# Side-chain changes in a minibinder against a Flavobacterium KTSC domain-containing protein

Target, the KTSC domain-containing protein: MKIIVYILITFCLLGCNPTNCNKIPLTFKTYEQAVSVVEKSTFEFQEETTKSSSWIEDANYYSCDKKNGFLIIETSRQKYIHKDVPIKIWEEFNNSTSLGKYYNRNIKNKFQLYIEK

Starting binder, 88 residues: DLEEVRRVVEVLKAQFDKLLRRYERGRMSPEEVMRRARQSVERELQRFAREHPGDEEAIEILRHELAVLFHEFARVLAALVERKRRQQ

This is the structural model for those sequences.
Amino acid sequence: MKIIVYILITFCLLGCNPTNCNKIPLTFKTYEQAVSVVEKSTFEFQEETTKSSSWIEDANYYSCDKKNGFLIIETSRQKYIHKDVPIKIWEEFNNSTSLGKYYNRNIKNKFQLYIEK
Amino acid sequence: DLEEVRRVVEVLKAQFDKLLRRYERGRMSPEEVMRRARQSVERELQRFAREHPGDEEAIEILRHELAVLFHEFARVLAALVERKRRQQ
């Protein structure tokens, strides 16, 4: 009883987190910085896959306009980040029967996030 | 409505299952599992409230369901952590 009541009290109330889409840098100095900034930012739209595969353990899509966004792929070894991924590509990926096959065919080597020199 | 509440609960159950599997495979610490689980609950609750403005009854039902789900998840994780510790 007390634990349930305590949990209810600690969850955030409605609409507490404004987006900070206007503060997201256009460029990044490292891939690690890009991942950190995107994961710590509040986006208008964010969706996490309910699926996994043998090597894609998690995937999240982050968008300020529900048209294009960042895609972060998480594996056991590292995270990969893509920029300007159309929401249609995210939807097809997230609904595919094989996340890994779809990624290799349609996302890998596309939507590249380039590091500032 | 109540059907959309059920869909949110099912989405979170699937995401929690992924977290448990990553813990069991040695790919994530219990602390990180709990942090991500809490983030997912907060994200989905905020999203539901934004999509159903003014439906305070449905929002309250969802908040209660998610608190129960999160509490049960925390208990399951604690049991797995203890079991793994005893096997060593």

The site combined a polar surface of strands and loops with a hydrophobic helix. Binder Lys18, Arg22, Arg27, Arg36 and Arg43 formed salt bridges across target Glu48, Glu57, Asp58 and Glu74, while the binder's second and third helices rested against target Ile7 and Phe11. All structures and binding effects described here were computed, and none was measured experimentally. Each mutant was made from and compared with the parent, meaning the best design at that point.

## 1. R36V+A49V

The binder bearing R36V+A49V was predicted to stick to the target far worse than the parent. Binder Arg36, in helix 2, had paired with target Asp58 and Glu74 despite lying near target Lys79, whereas binder Ala49 had no steady contact. The mutant could not be placed reliably. Loss of the salt bridges was a plausible cause, although the two changes were not separated.

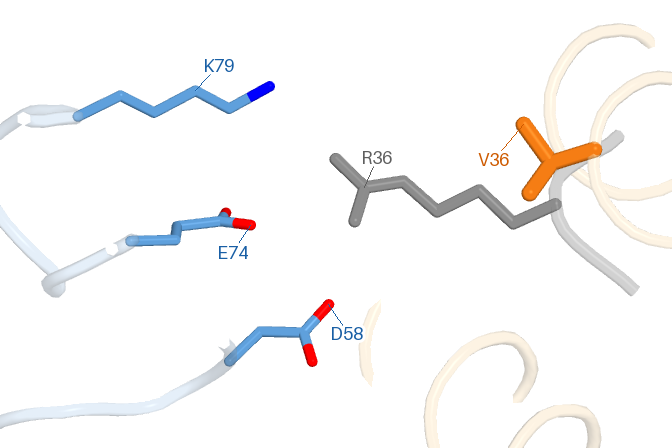
R36V, with the old side chain in gray, the new one in orange, and target Asp58, Glu74 and Lys79 in blue. In every panel, a dashed line is a polar contact in that particular model; the text counts only contacts that most of the models share.

## 2. E42Q

According to the model, E42Q likely had little effect on binding. Binder Glu42, in helix 2, had rested on target Phe11, and the similarly sized glutamine lay against the neighboring Cys12. The negative charge appeared dispensable beside this hydrophobic helix. The parent was retained.

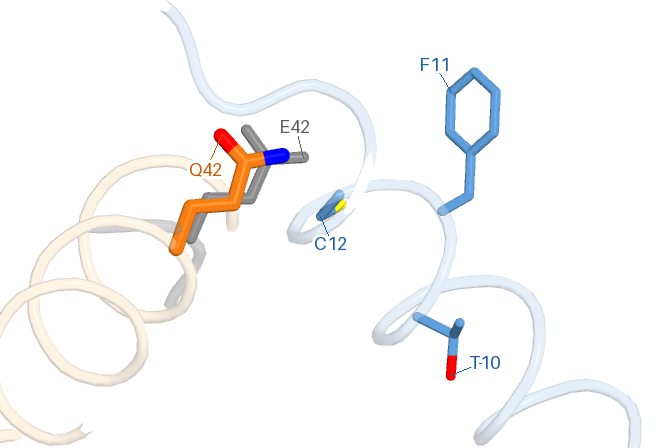
E42Q beside target Thr10, Phe11 and Cys12.

## 3. R47Q+H71E

Relative to the parent, R47Q+H71E seemed to favor complex formation in the model, and both changes were carried forward. Binder Gln47 kept the arginine's contact with target Phe45 and added a hydrogen bond to the backbone of target Gln46. In helix 3, binder Glu71 only grazed target Ile3, Ile4 and Ile7, where histidine had made no steady contact. Binder Arg50 also gained a hydrogen bond to the target Phe43 backbone, and binder Glu51 paired with target Lys66. These polar contacts may have helped, but this pair alone could not apportion the credit.

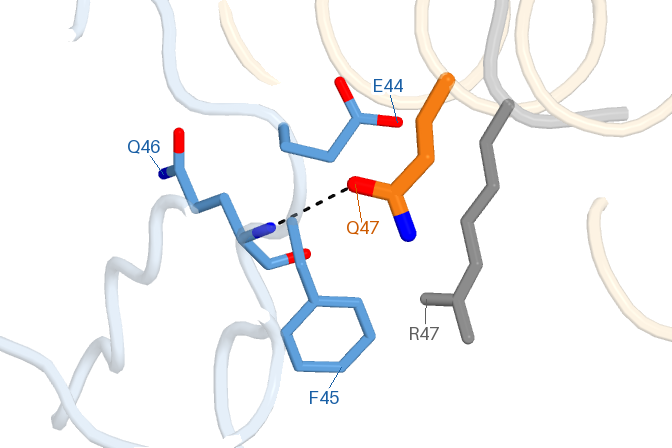
R47Q beside target Glu44, Phe45 and Gln46.

## 4. R43D

Introduced into the binder, R43D severely compromised the predicted affinity and was discarded. Binder Arg43, in helix 2, had lain against target Gln46 and formed a salt bridge with target Glu48. Aspartate is much shorter and would present a negative charge to that glutamate, which probably explained why no dependable bound arrangement emerged.

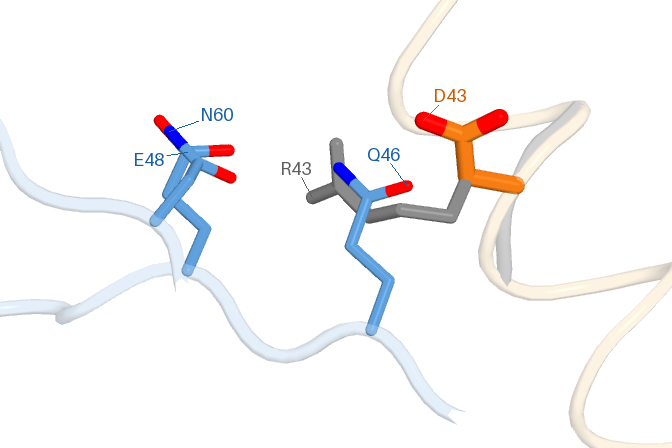
R43D laid onto the parent's pose, with target Gln46, Glu48 and Asn60.

## 5. I61L+L62A

The helix 3 changes I61L+L62A weakened predicted binding and were not kept. Neither position touched the target steadily before or after. Elsewhere, binder Gln47 and Arg50 lost their hydrogen bonds to the target backbone, although binder Ala67 gained contact with target Phe11. The effect was presumably indirect, perhaps through altered packing between the binder's helices.

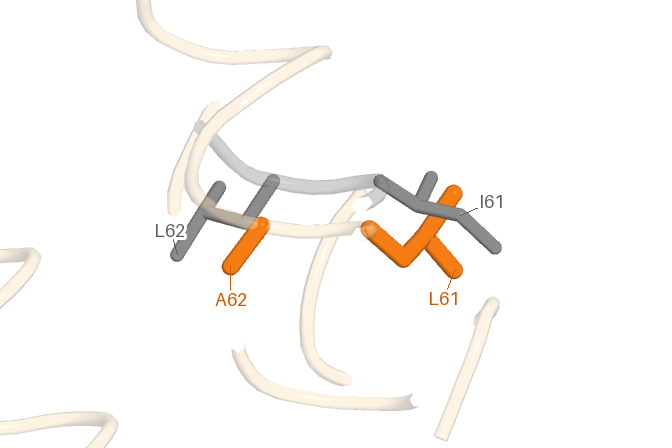
I61L+L62A, with no target residue near enough to be drawn.

## 6. R43N+R63V

Engineered into the parent, R43N+R63V greatly loosened modelled binding and was rejected. Binder Asn43 lacked the salt bridge to target Glu48 and scarcely reached target Gln46. The binder shifted, with Val63 meeting target Tyr6 and Ile9 where arginine had met Leu8 and Cys12. Together with R43D, this suggested that position 43 needed arginine's charge or reach, although the second change may have contributed.

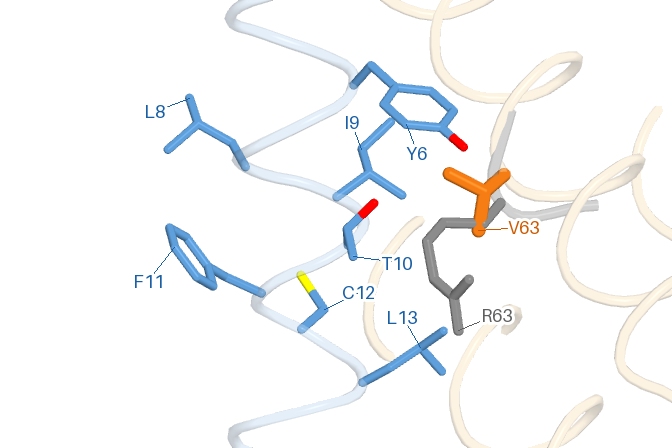
R63V beside target Tyr6, Leu8, Ile9 and Cys12.

## 7. L45G+E60K

The binder bearing L45G+E60K was expected to hold the target about as well as the parent, which was retained. Glycine removed the contact of binder Leu45 with target Phe11, and position 60 had no steady partner with either charge. Binder Val41 and Glu42 also left Phe11, and binder Glu51 lost its bridge to target Lys66. These contacts therefore appeared to contribute little.

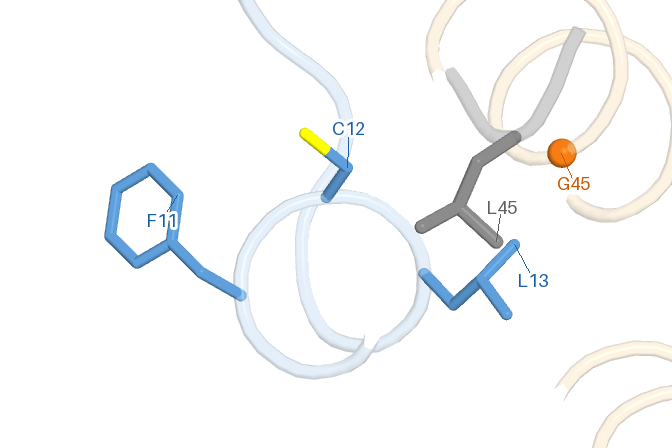
L45G beside target Phe11, Cys12 and Leu13.

## 8. R22Y+Q46L

The model indicated that R22Y+Q46L likely diminished binding sharply, and the pair was dropped. Binder Arg22, in helix 1, had bridged target Glu57 and Glu74, while binder Gln46 had hydrogen-bonded to the backbone of target Leu14. Tyrosine carries no positive charge and a leucine side chain cannot form hydrogen bonds, so either loss could have left this mutant without a convincing placement.

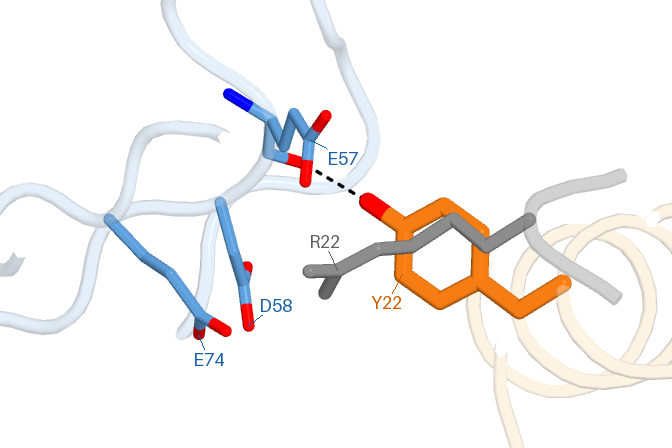
R22Y beside target Glu57, Asp58 and Glu74.

## 9. E42F+R63K

Compared with the parent, E42F+R63K seemed to leave computed complex formation largely unaffected and was not adopted. As the binder shifted, its position 42 traded target Phe11 and Leu14 for Ile9 and Cys12. Binder Lys63 replaced the arginine's contacts on target Leu8 and Cys12 with Tyr6, Ile9 and Leu13, adding a hydrogen bond to Thr10. The target helix apparently offered alternative surfaces of similar value.

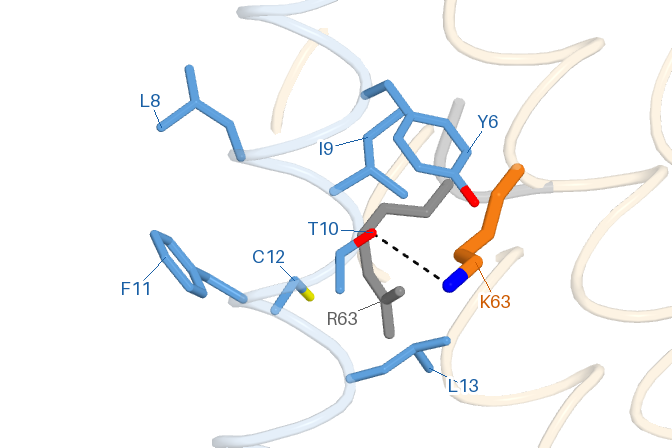
R63K beside target Tyr6, Ile9, Thr10 and Leu13.

## 10. R43E+R50Y

Placed in the binder, R43E+R50Y gave a far poorer predicted affinity and was discarded. No reliable complex was obtained. Glutamate reversed the binder charge that had paired with target Glu48, and tyrosine replaced an arginine that had hydrogen-bonded to the backbone of target Phe43 and Glu44. Given R43D, the reversal alone may have sufficed, leaving the cost of R50Y unknown.

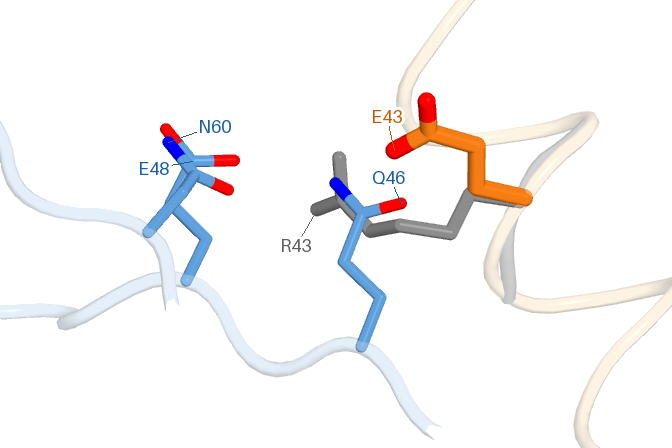
R43E laid onto the parent's pose, with target Gln46, Glu48 and Asn60.

## 11. K18A+Q46A

The alanine pair K18A+Q46A greatly weakened predicted binding and was not kept. Binder Lys18, in helix 1, had lain along target Thr50 and Lys51, hydrogen-bonded to the backbone of Thr49 and Lys51, and paired with Asp58. Alanine could reproduce neither these polar contacts nor the bond from binder Gln46 to target Leu14. The mutant had no well-defined position on the target, and the share of each change was unresolved.

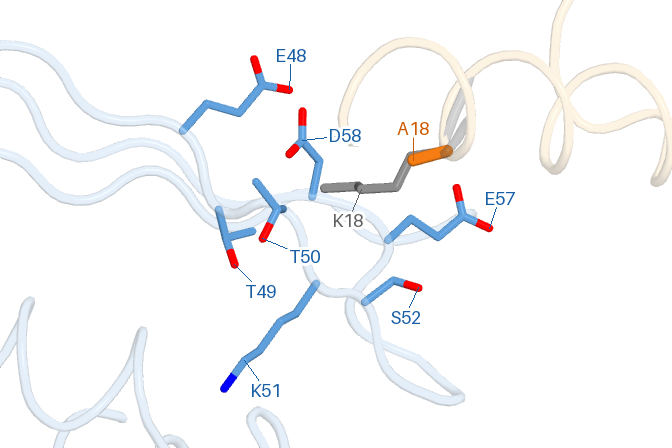
K18A laid onto the parent's pose, with target Thr49, Thr50, Lys51 and Asp58.

## 12. Q46L+H64R

Built into the parent, Q46L+H64R roughly preserved modelled binding, and the parent stood. Binder Leu46 lost the bond to target Leu14 and only brushed Leu13, while binder Arg64 lacked the histidine's marginal contacts with target Ile4 and Leu8. The binder shifted toward target Tyr6, Ile9 and Leu13. Tolerance of Leu46 here pointed to R22Y as the likelier cause of the loss in mutant 8.

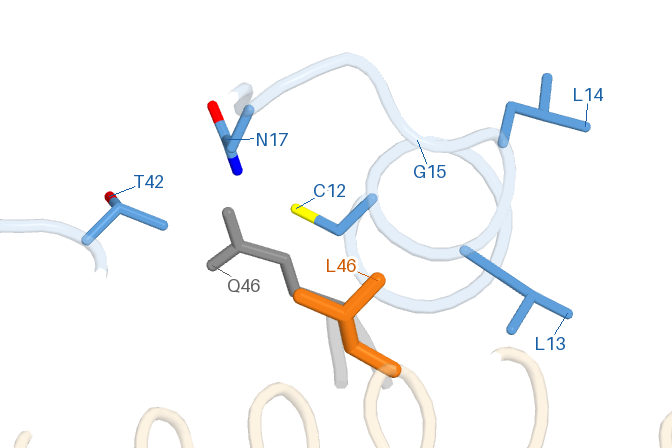
Q46L beside target Leu13, Leu14 and Gly15.

## 13. Q15I+Q47R

The binder bearing Q15I+Q47R was predicted to stick better than the parent and replaced it. Binder Ile15 lay against target Glu48, as glutamine had. The restored binder Arg47 still touched target Phe45 but lost the bond to the target Gln46 backbone, and binder Arg50 lost its bond to target Phe43. The contacts did not explain the improvement.

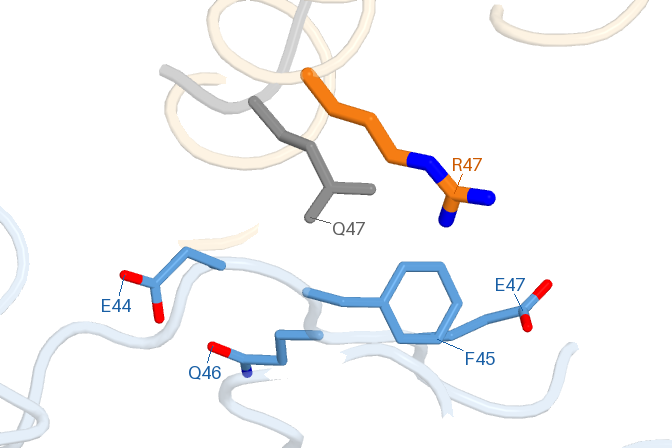
Q47R beside target Glu44, Phe45, Gln46 and Glu47.

## 14. R22N

By the model's account, R22N likely diminished binding greatly, and it was rejected. Binder Arg22 had paired with target Glu57 and Glu74, whereas the short, neutral asparagine hardly reached Glu57. The binder shifted, its Val11 leaving target Thr50 and its Lys18 losing the bond to target Lys51 while gaining a bridge to target Glu48. This single change supported an anchoring role for Arg22.

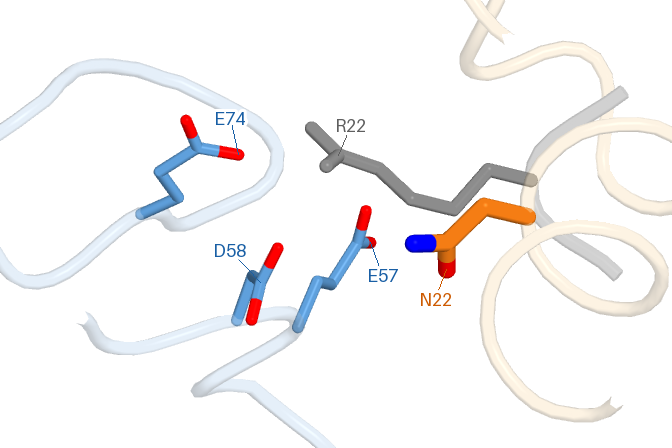
R22N beside target Glu57, Asp58 and Glu74.

## 15. R36I+Q46M

Relative to the parent, R36I+Q46M seemed to strongly disfavor the modelled complex and was dropped. Binder Arg36 had bridged to target Glu74, while binder Gln46 had only skimmed target Cys12, Gly15 and Cys16. The mutant could not be positioned with confidence. As in mutant 1, exchanging Arg36 for a branched hydrophobic residue was the likelier cause, though again it was not isolated.

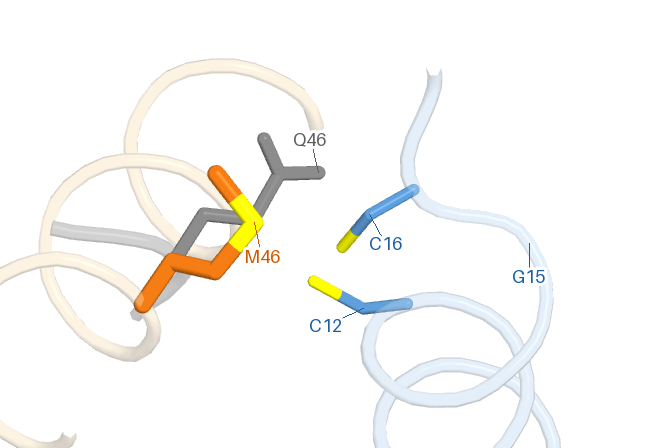
Q46M beside target Cys12, Gly15 and Cys16.

## 16. R47Q

Introduced alone, R47Q improved the predicted affinity and was kept. Binder Gln47 retained contact with target Phe45 and recovered the hydrogen bond to the target Gln46 backbone, while binder Arg50 regained its bond to target Phe43. The shorter amide apparently suited this strand better than arginine did. By inference, the gain in mutant 13 had come from Q15I.

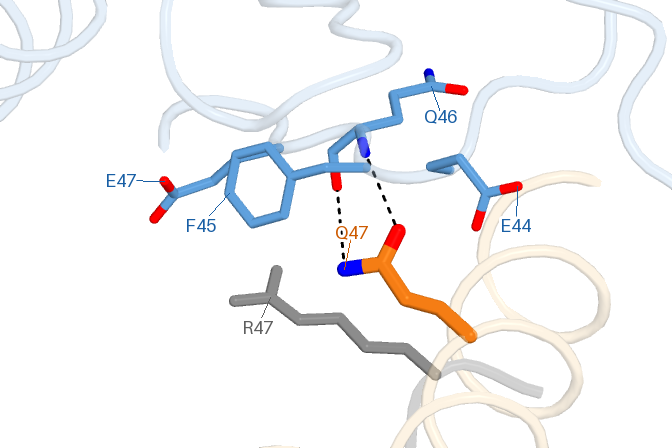
R47Q beside target Glu44, Phe45, Gln46 and Glu47.

## Final design and target preferences

The best design carried Q15I+R47Q+H71E and was predicted to bind far better than the starting binder, with a confidently modelled interface.

Final binder: DLEEVRRVVEVLKAIFDKLLRRYERGRMSPEEVMRRARQSVERELQQFAREHPGDEEAIEILRHELAVLFEEFARVLAALVERKRRQQ

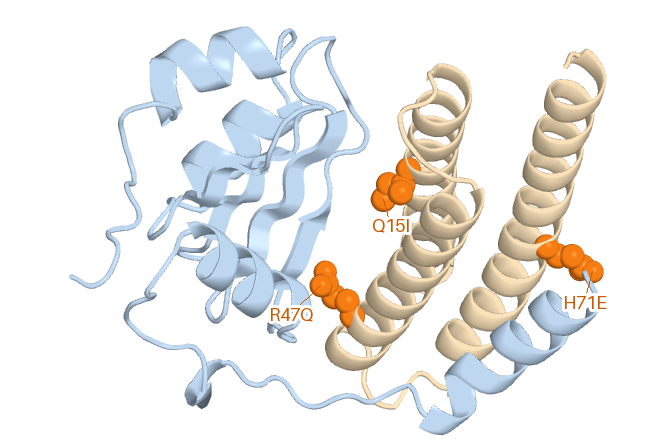
The final complex, with the target in pale blue, the binder in pale orange, and side chains differing from the start as orange spheres.

The predictions favored long, positively charged side chains facing the target's acidic surface. The evidence was clearest for binder Arg22, against target Glu57 and Glu74, and binder Arg43, against target Glu48. Binder Lys18 and Arg36 fitted the same pattern but were changed only in pairs with other positions. Every mutant with a neutral or acidic replacement at one of these sites fared far worse.

Beyond these charges, the predictions favored glutamine at binder position 47, within reach of the target backbone, and apparently isoleucine at 15. The contribution of binder Glu71 was never isolated. Packing against the target's hydrophobic helix could often be rearranged without gain or loss. The changes to avoid were those that removed the basic anchors or, like I61L+L62A, disturbed hydrogen bonds to the target backbone from outside the interface.